The target is the flagellar assembly factor FliW: MFILRLFSPAFGEIEADESQIFSFPEGLPGFSHLKKFLLIRHRDNSPFFFLIAIDEPEIYFILIEPSRLLADYHVELSCEQQGLLHLSEETPVLSLNIVRIPPEAKEMIINLKAPVVFNLQEKIARQIILDADYPVRYPIPLSKVKEKADAGTK

The starting antibody Fv, numbered sequentially along each chain: VH: QVQLVQPGAEVKKPGTSVKLSCKASGGTFSNYAMHWVRQAPGQGLEWIGEIIPIFGTANYNQKFQGRATLTVDKSTSTAYMELSSLRSEDTAVYYCAREEYLYGSGSYYGMDVWGQGTLLTVSS VL: DIVMTQSPDSLAMSLGERVTLNCKASQSVDSYVSWYQQKPGQSPKLLIYDASNRATGVPDRFSGSGSATDFTLTISSVQAEDVADYHCQQYYSTPWTFGQGTKLEIK

A model of the two together, with the target as the first chain:
Amino acid sequence: MFILRLFSPAFGEIEADESQIFSFPEGLPGFSHLKKFLLIRHRDNSPFFFLIAIDEPEIYFILIEPSRLLADYHVELSCEQQGLLHLSEETPVLSLNIVRIPPEAKEMIINLKAPVVFNLQEKIARQIILDADYPVRYPIPLSKVKEKADAGTK
Amino acid sequence: QVQLVQPGAEVKKPGTSVKLSCKASGGTFSNYAMHWVRQAPGQGLEWIGEIIPIFGTANYNQKFQGRATLTVDKSTSTAYMELSSLRSEDTAVYYCAREEYLYGSGSYYGMDVWGQGTLLTVSS
Amino acid sequence: DIVMTQSPDSLAMSLGERVTLNCKASQSVDSYVSWYQQKPGQSPKLLIYDASNRATGVPDRFSGSGSATDFTLTISSVQAEDVADYHCQQYYSTPWTFGQGTKLEIK
């Protein structure tokens, strides 16, 4: 087991194993040069994750697992998109959405149009733009998160 | 350094259409939301809509739905706003403005870069 | 549409004085409020986003506060270059809407 050590201004010193590292062959929009990210769950019961750029750890994104909050949200990938992610029917997949949480906000904004999809076997990931007509800016109360998980998340 | 360049003025007759341009330089065009905002003489600011090139989506103020069309040309880093069925009350300065880091966490700047505006005059 | 109402409509201040500009939303907009400075003949310039975050390059004398419906922009010590119209804007619910503005002048 390899332990990765890095420093992030937001998180301090981080120790993580190699299994938490994902390759982003095309990076993320606005960050195409960042090819490797560390994925960390906020807490064992939290729907929130942090995606931290390994080469520039001051850059990070907050992600949420939408299936715990939005029953009608479905991520359907085209055959081309499945191919870019090396997916077969048996490949374990995680789909997360980028959120924005301003200071002291009571609602967060979720990008439902473009989830980040992770191939958990090959450790590759991409942000995928869905064909379905989902909003790019979808507000949801932070209190809804507390009802589904233990309190203590800001 | 990012700049948004707009033509200085346009003059049109009522009932016609206009297509206003906004050319972005310095930085990645596809990573921003491009907003259009107008200001009639002596009046406040009015949001017309936004286009988000990376997601291929445009959202409109319902007041302009059906008259305004937002498009982009990624190859020239240029955003366009077309306004049809012009009326004298459409006389205003039309700004384009970008919103940087729209969907990243940890950095968000609002509409942080504005063009200098195009004065559209609609008169017979 | 969410109406943003600014007060006062205008004010004149002496150099170095503390200025407080108010913006009230017709319904809750959470913390999704920005403030813009617009000098005569110029395009708007972002000062504050998310109610309280100062934009890059904005002097420390500018600060924002508020949540839900009541928001303020404070200039701790007014300078001559602060002569402008100031607009609040909500981005909670489309259409995005701006306040009518407050005109700041120096006596």

All structures and binding outcomes here come from predictions of the interface, and none has been checked by experiment.

## Variant 1: heavy Phe55Tyr

Heavy Phe55Tyr, in CDR-H2, is expected to enhance affinity greatly. The original phenylalanine rests against target Lys113, Ala114, Ile129 and Val136. Tyrosine keeps most of that packing, and its hydroxyl adds a hydrogen bond to target Asn111. Elsewhere, heavy Ser105 gains a backbone hydrogen bond with target Tyr60.

Tyrosine probably suits this patch because it covers the nonpolar surface while pairing with a polar neighbor. This variant becomes the running best.

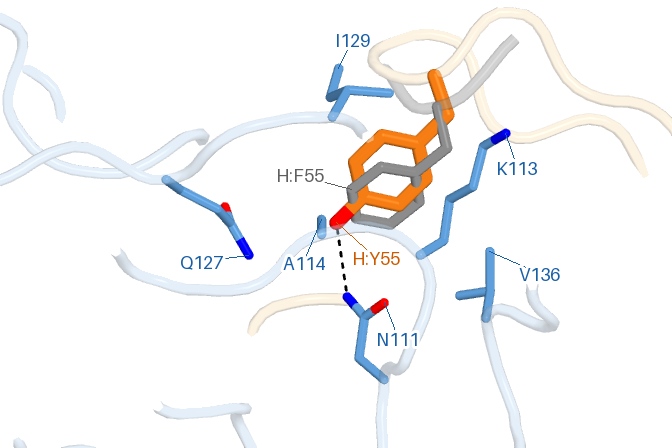
Heavy Phe55Tyr, with the old side chain in gray, the new one in orange, and target residues including Asn111, Ile129 and Val136 in blue. Throughout, dashed lines are the polar contacts of just the one model drawn; a bond that most other predictions lack is treated as absent in the text.

## Variant 2: heavy Tyr55Phe, Leu102Tyr and Gly110Tyr

Combining heavy Tyr55Phe with Leu102Tyr and Gly110Tyr in CDR-H3 sharply reduces predicted binding. In the running best, heavy Tyr55 bonds to target Asn111, heavy Leu102 touches target Pro29, and heavy Gly110 has no consistent partner.

The variant cannot be placed reliably on FliW, so its contacts are unknown. Losing the tyrosine hydroxyl may contribute, but the three effects cannot be separated. None of the mutations is kept.

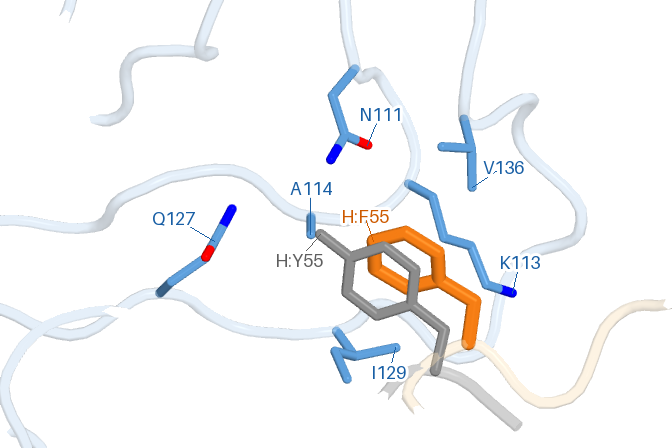
Heavy Tyr55Phe beside target Asn111, Ala114, Ile129 and Val136.

## Variant 3: heavy Tyr55Phe, Gly56Asp and Leu102Tyr

With heavy Tyr55Phe, Gly56Asp and Leu102Tyr, predicted binding is reduced. Phe55 retains the nonpolar packing but cannot bond to target Asn111. Its CDR-H2 neighbor Asp56, like the glycine before it, finds no lasting contact, while Tyr102 meets target Phe31 in place of Pro29.

New packing appears at target Val136 and Ile98, and heavy Ser105 stops packing against target Tyr60. Given variant 1, the missing hydroxyl is a plausible cause of the decline. The running best keeps Tyr55.

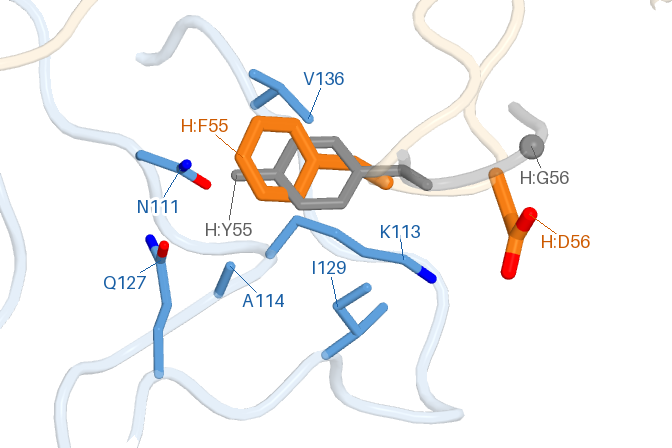
Heavy Tyr55Phe and Gly56Asp with target Asn111, Lys113, Ile129 and Val136.

## Variant 4: light Ser31Arg

Light Ser31Arg, in CDR-L1, leaves predicted binding essentially unchanged. Serine only grazes target Glu104 and Ala105, whereas arginine lies against both and hydrogen bonds to the backbone of target Pro103. The cost of ordering and desolvating a long, charged side chain may cancel those gains. Serine stays.

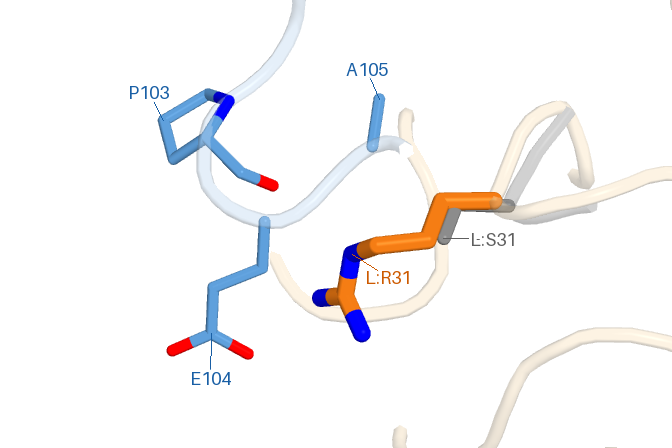
Light Ser31Arg next to target Pro103, Glu104 and Ala105.

## Variant 5: heavy Tyr101Met and Tyr103Trp

The CDR-H3 mutations heavy Tyr101Met and Tyr103Trp greatly improve predicted binding. Tyr103 hardly reaches target Phe61, but Trp103 spreads over the target's strands at Ile98, Val99, Arg100, Ile109 and Ile110, and also meets Asn111 and Arg137.

Met101 still touches target Arg137, giving up the tyrosine's packing and backbone hydrogen bond at target Val136. Nearby, heavy Leu102 gains contact with target Gly30 and Phe31, and heavy Ser105 adds a bond to the backbone of target Tyr60.

Burial of the broad indole ring is the likeliest explanation, although neither mutation is tested alone. Both enter the running best.

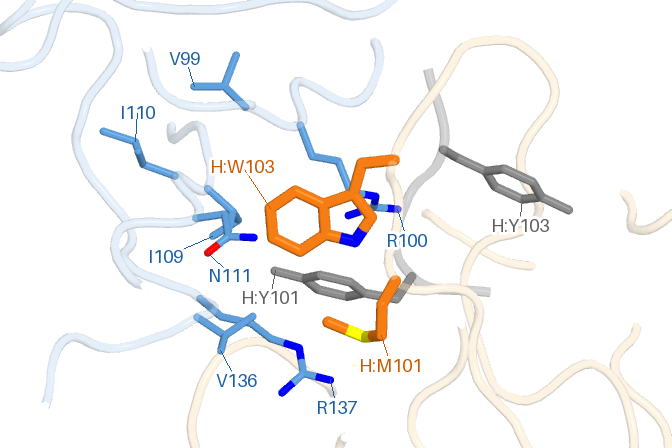
Heavy Tyr103Trp and Tyr101Met among target Val99, Arg100, Ile109, Val136 and Arg137.

## Variant 6: heavy Met101Tyr, Leu102Tyr and Trp103Tyr

Heavy Met101Tyr, Leu102Tyr and Trp103Tyr together are expected to reduce affinity substantially. Tyr103 touches only target Phe61 and Asn111, and Tyr101 shifts from target Arg137 to Val136. Tyr102 leaves the leucine's site on target Pro29, Gly30 and Phe31, merely brushing Arg137.

The bond between the backbones of heavy Ser105 and target Tyr60 also disappears, suggesting that the whole loop fits less well with this run of tyrosines. The variant is dropped.

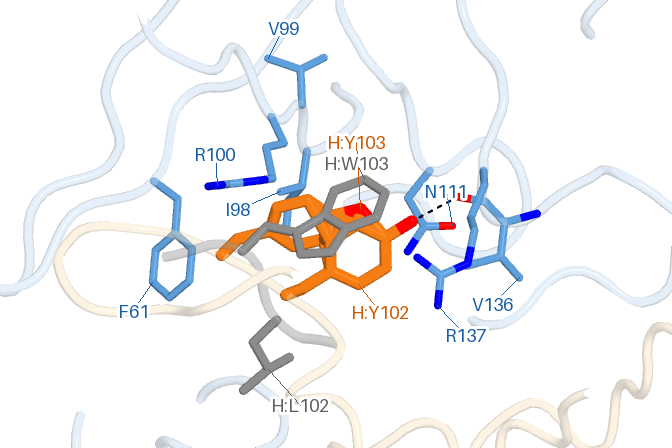
Heavy Trp103Tyr and Leu102Tyr with target Phe61, Ile98, Asn111 and Arg137.

## Variant 7: heavy Asn31Gly and Gly104Arg

Predicted binding is about the same with heavy Asn31Gly in CDR-H1 and Gly104Arg in CDR-H3. Removing the asparagine side chain loosens contact with target Gly30, although heavy Ser30 picks up a bond to that residue's backbone. Arg104 lies against target Phe31 and Phe61, reaching further than glycine could.

Meanwhile, heavy Leu102 trades target Pro29 and Gly30 for Leu28 and Phe61, and heavy Ser105 loses its bond to target Glu58. Gains and losses appear to balance, and neither mutation is retained.

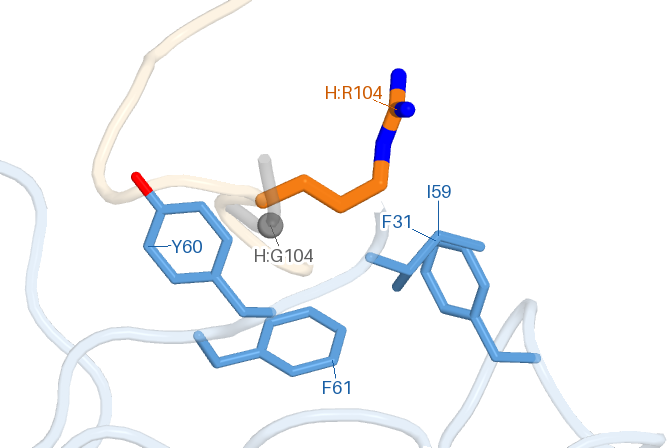
Heavy Gly104Arg near target Phe31, Ile59, Tyr60 and Phe61.

## Variant 8: heavy Asn31Asp and Tyr109Trp

Pairing heavy Asn31Asp with Tyr109Trp in CDR-H3 reduces predicted binding. Locally, both add contacts: Asp31 bonds to the backbone of target Gly30 and touches Pro29, while Trp109 keeps the tyrosine's contact with target Arg100 and reaches target Ile109.

However, heavy Ile52, Met101 and Leu102 lose their packing against target Val136, Arg137 and Pro29, respectively. These scattered losses may outweigh the local gains. The running best stands.

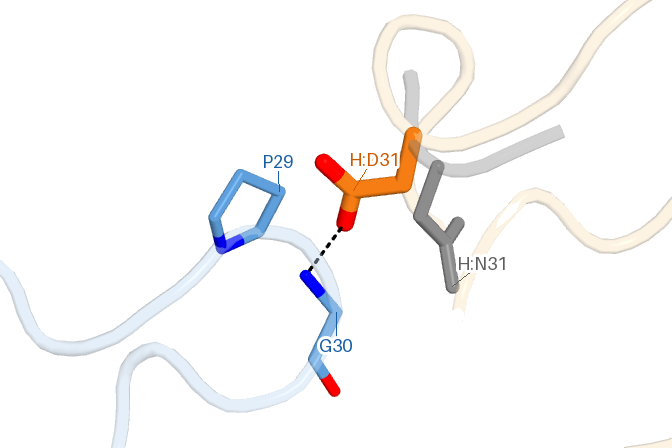
Heavy Asn31Asp beside target Pro29 and Gly30.

## Variant 9: heavy Asn31Asp and Leu102His

Heavy Asn31Asp with Leu102His is expected to enhance affinity. Aspartate preserves the asparagine's packing against target Gly30 and adds a hydrogen bond to its backbone. Histidine gives up the leucine's contacts with target Pro29 and Gly30 but stays against target Phe31.

A carboxylate is a good acceptor for a backbone NH, and an imidazole can sit favorably against an aromatic ring. Either could account for the improvement, and the pair is carried forward as the running best.

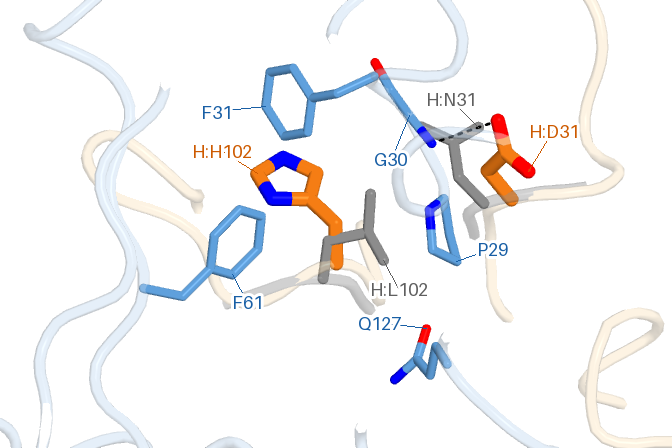
Heavy Leu102His and Asn31Asp with target Pro29, Gly30 and Phe31.

## Variant 10: heavy His102Glu

Heavy His102Glu reduces predicted binding. Glutamate keeps contact with target Phe31, adds Pro29 and hydrogen bonds to Gln127. The light chain also gains contacts with target Pro103 and Arg100.

These contacts do not explain the decline, though placing a negative charge against nonpolar side chains may carry a desolvation cost. Histidine is kept.

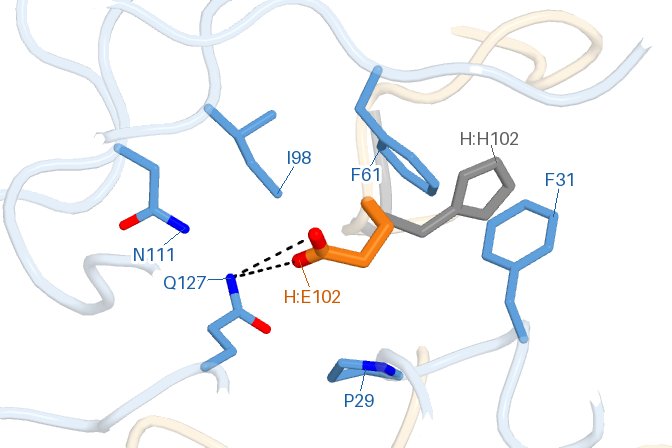
Heavy His102Glu among target Pro29, Phe31, Phe61 and Gln127.

## Variant 11: light Ser31Arg

On the updated running best, light Ser31Arg makes no appreciable difference to predicted binding. As in variant 4, arginine replaces glancing contacts with packing against target Glu104 and Ala105 and a bond to the Pro103 backbone. Closer contact with this target loop seems to offer little, and the mutation is set aside.

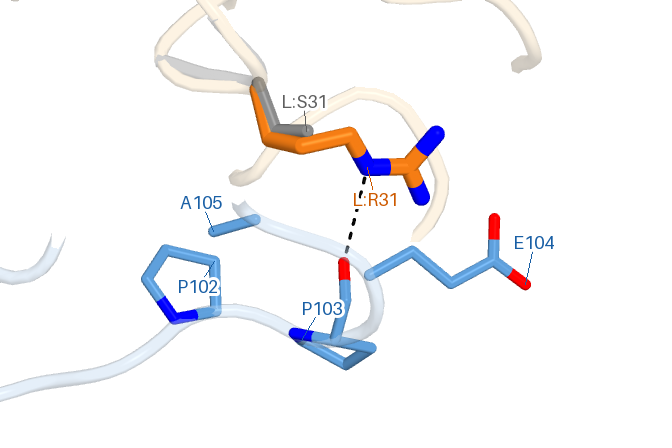
Light Ser31Arg alongside target Pro102, Pro103, Glu104 and Ala105.

## Variant 12: light Ser31Arg and Asn53Tyr

When light Ser31Arg is joined by Asn53Tyr in CDR-L2, predicted binding holds roughly steady. Arg31 makes its earlier contacts plus a salt bridge to target Glu104. Tyr53 rests against target Pro103, which the asparagine only skims.

Both interactions look chemically sensible, but water may compete well for these loop residues. Neither mutation is adopted.

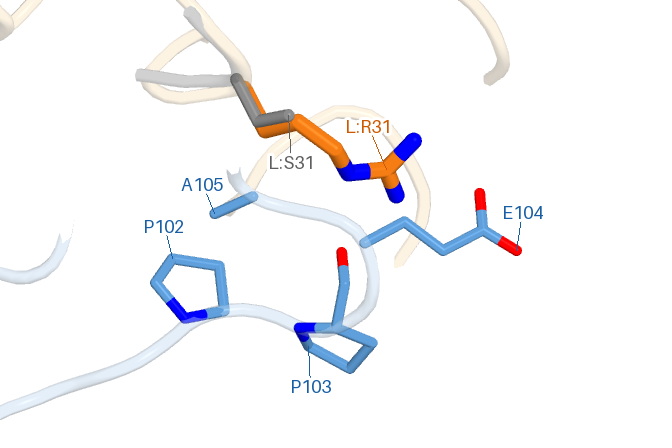
Light Ser31Arg with the target stretch from Pro102 to Ala105.

## Variant 13: heavy Gly106Lys

Heavy Gly106Lys, in CDR-H3, is expected to leave affinity about where it is. Glycine has no regular target contact, while lysine reaches target Glu58 and Ile59 without forming a salt bridge. The light chain also settles against target Ala105 and Pro103. The added packing is perhaps too superficial to matter, and glycine remains.

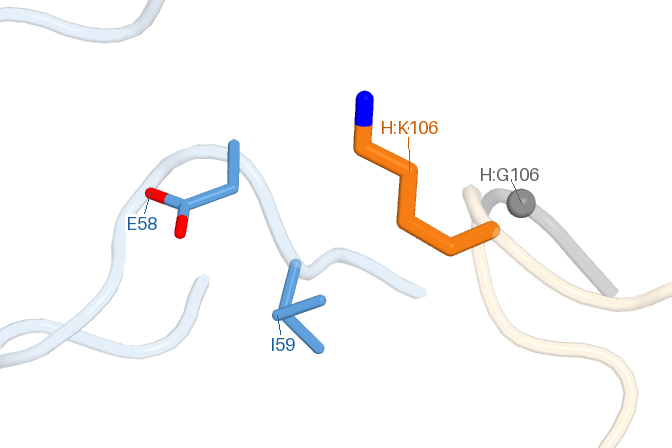
Heavy Gly106Lys next to target Glu58 and Ile59.

## Variant 14: heavy Gly106Lys and Tyr109Trp

With heavy Gly106Lys and Tyr109Trp, predicted binding is effectively unchanged. Lys106 again touches target Glu58 and Ile59, and Trp109 adds target Arg137 to the tyrosine's contact with Arg100. Aromatic rings often pair well with arginine, but the larger ring shows no advantage here or in variant 8. Both mutations are left out.

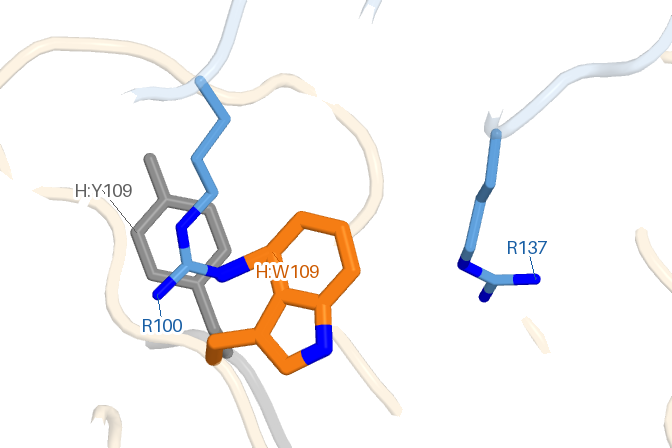
Heavy Tyr109Trp with target Arg100 and Arg137.

## What FliW wants from a binder

The best design overall is variant 9, with predicted binding greatly improved over the start. It carries heavy Asn31Asp, Phe55Tyr, Tyr101Met, Leu102His and Tyr103Trp.

Its sequence is: VH: QVQLVQPGAEVKKPGTSVKLSCKASGGTFSDYAMHWVRQAPGQGLEWIGEIIPIYGTANYNQKFQGRATLTVDKSTSTAYMELSSLRSEDTAVYYCAREEMHWGSGSYYGMDVWGQGTLLTVSS VL: DIVMTQSPDSLAMSLGERVTLNCKASQSVDSYVSWYQQKPGQSPKLLIYDASNRATGVPDRFSGSGSATDFTLTISSVQAEDVADYHCQQYYSTPWTFGQGTKLEIK

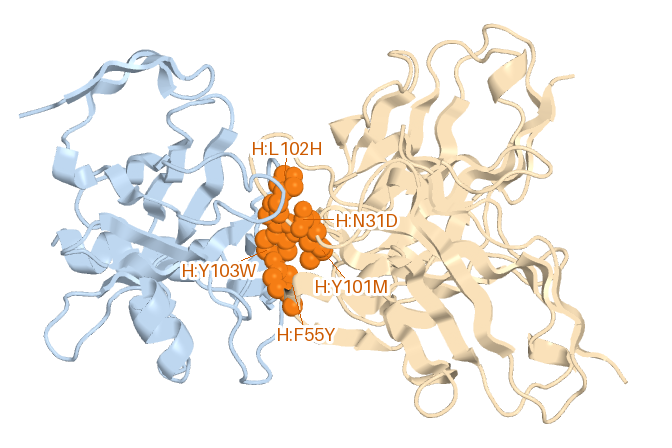
The final complex, with the target in pale blue, the binder in pale orange and side chains that differ from the start as orange spheres.

The predictions favor well-placed aromatic residues in the heavy chain. Position 55 prefers tyrosine, whose ring covers target Ala114, Ile129 and Val136 while its hydroxyl reaches Asn111. Heavy Trp103, introduced with Met101, spans the target strands around Ile98 and Ile109. Heavy Asp31 and His102 are favored as a pair, offering an acceptor to target Gly30 and a compact ring to target Phe31.

Around them lies a modelled network that these mutations leave untested. Acidic heavy Glu50 and Glu99 pair with target Arg137, and light Asp50 with target Arg100. Heavy Ser105 bonds to the target backbone at Glu58 and Tyr60, while light Asp30, Tyr32 and Tyr92 bond to the target loop around Glu107.

The predictions argue against removing the hydroxyl at heavy 55, placing glutamate at heavy 102, or filling heavy 101 to 103 with tyrosines. Larger side chains at light 31, light 53 and heavy 106 add contacts without improving predicted binding, so extra contact alone is a poor reason to keep a mutation.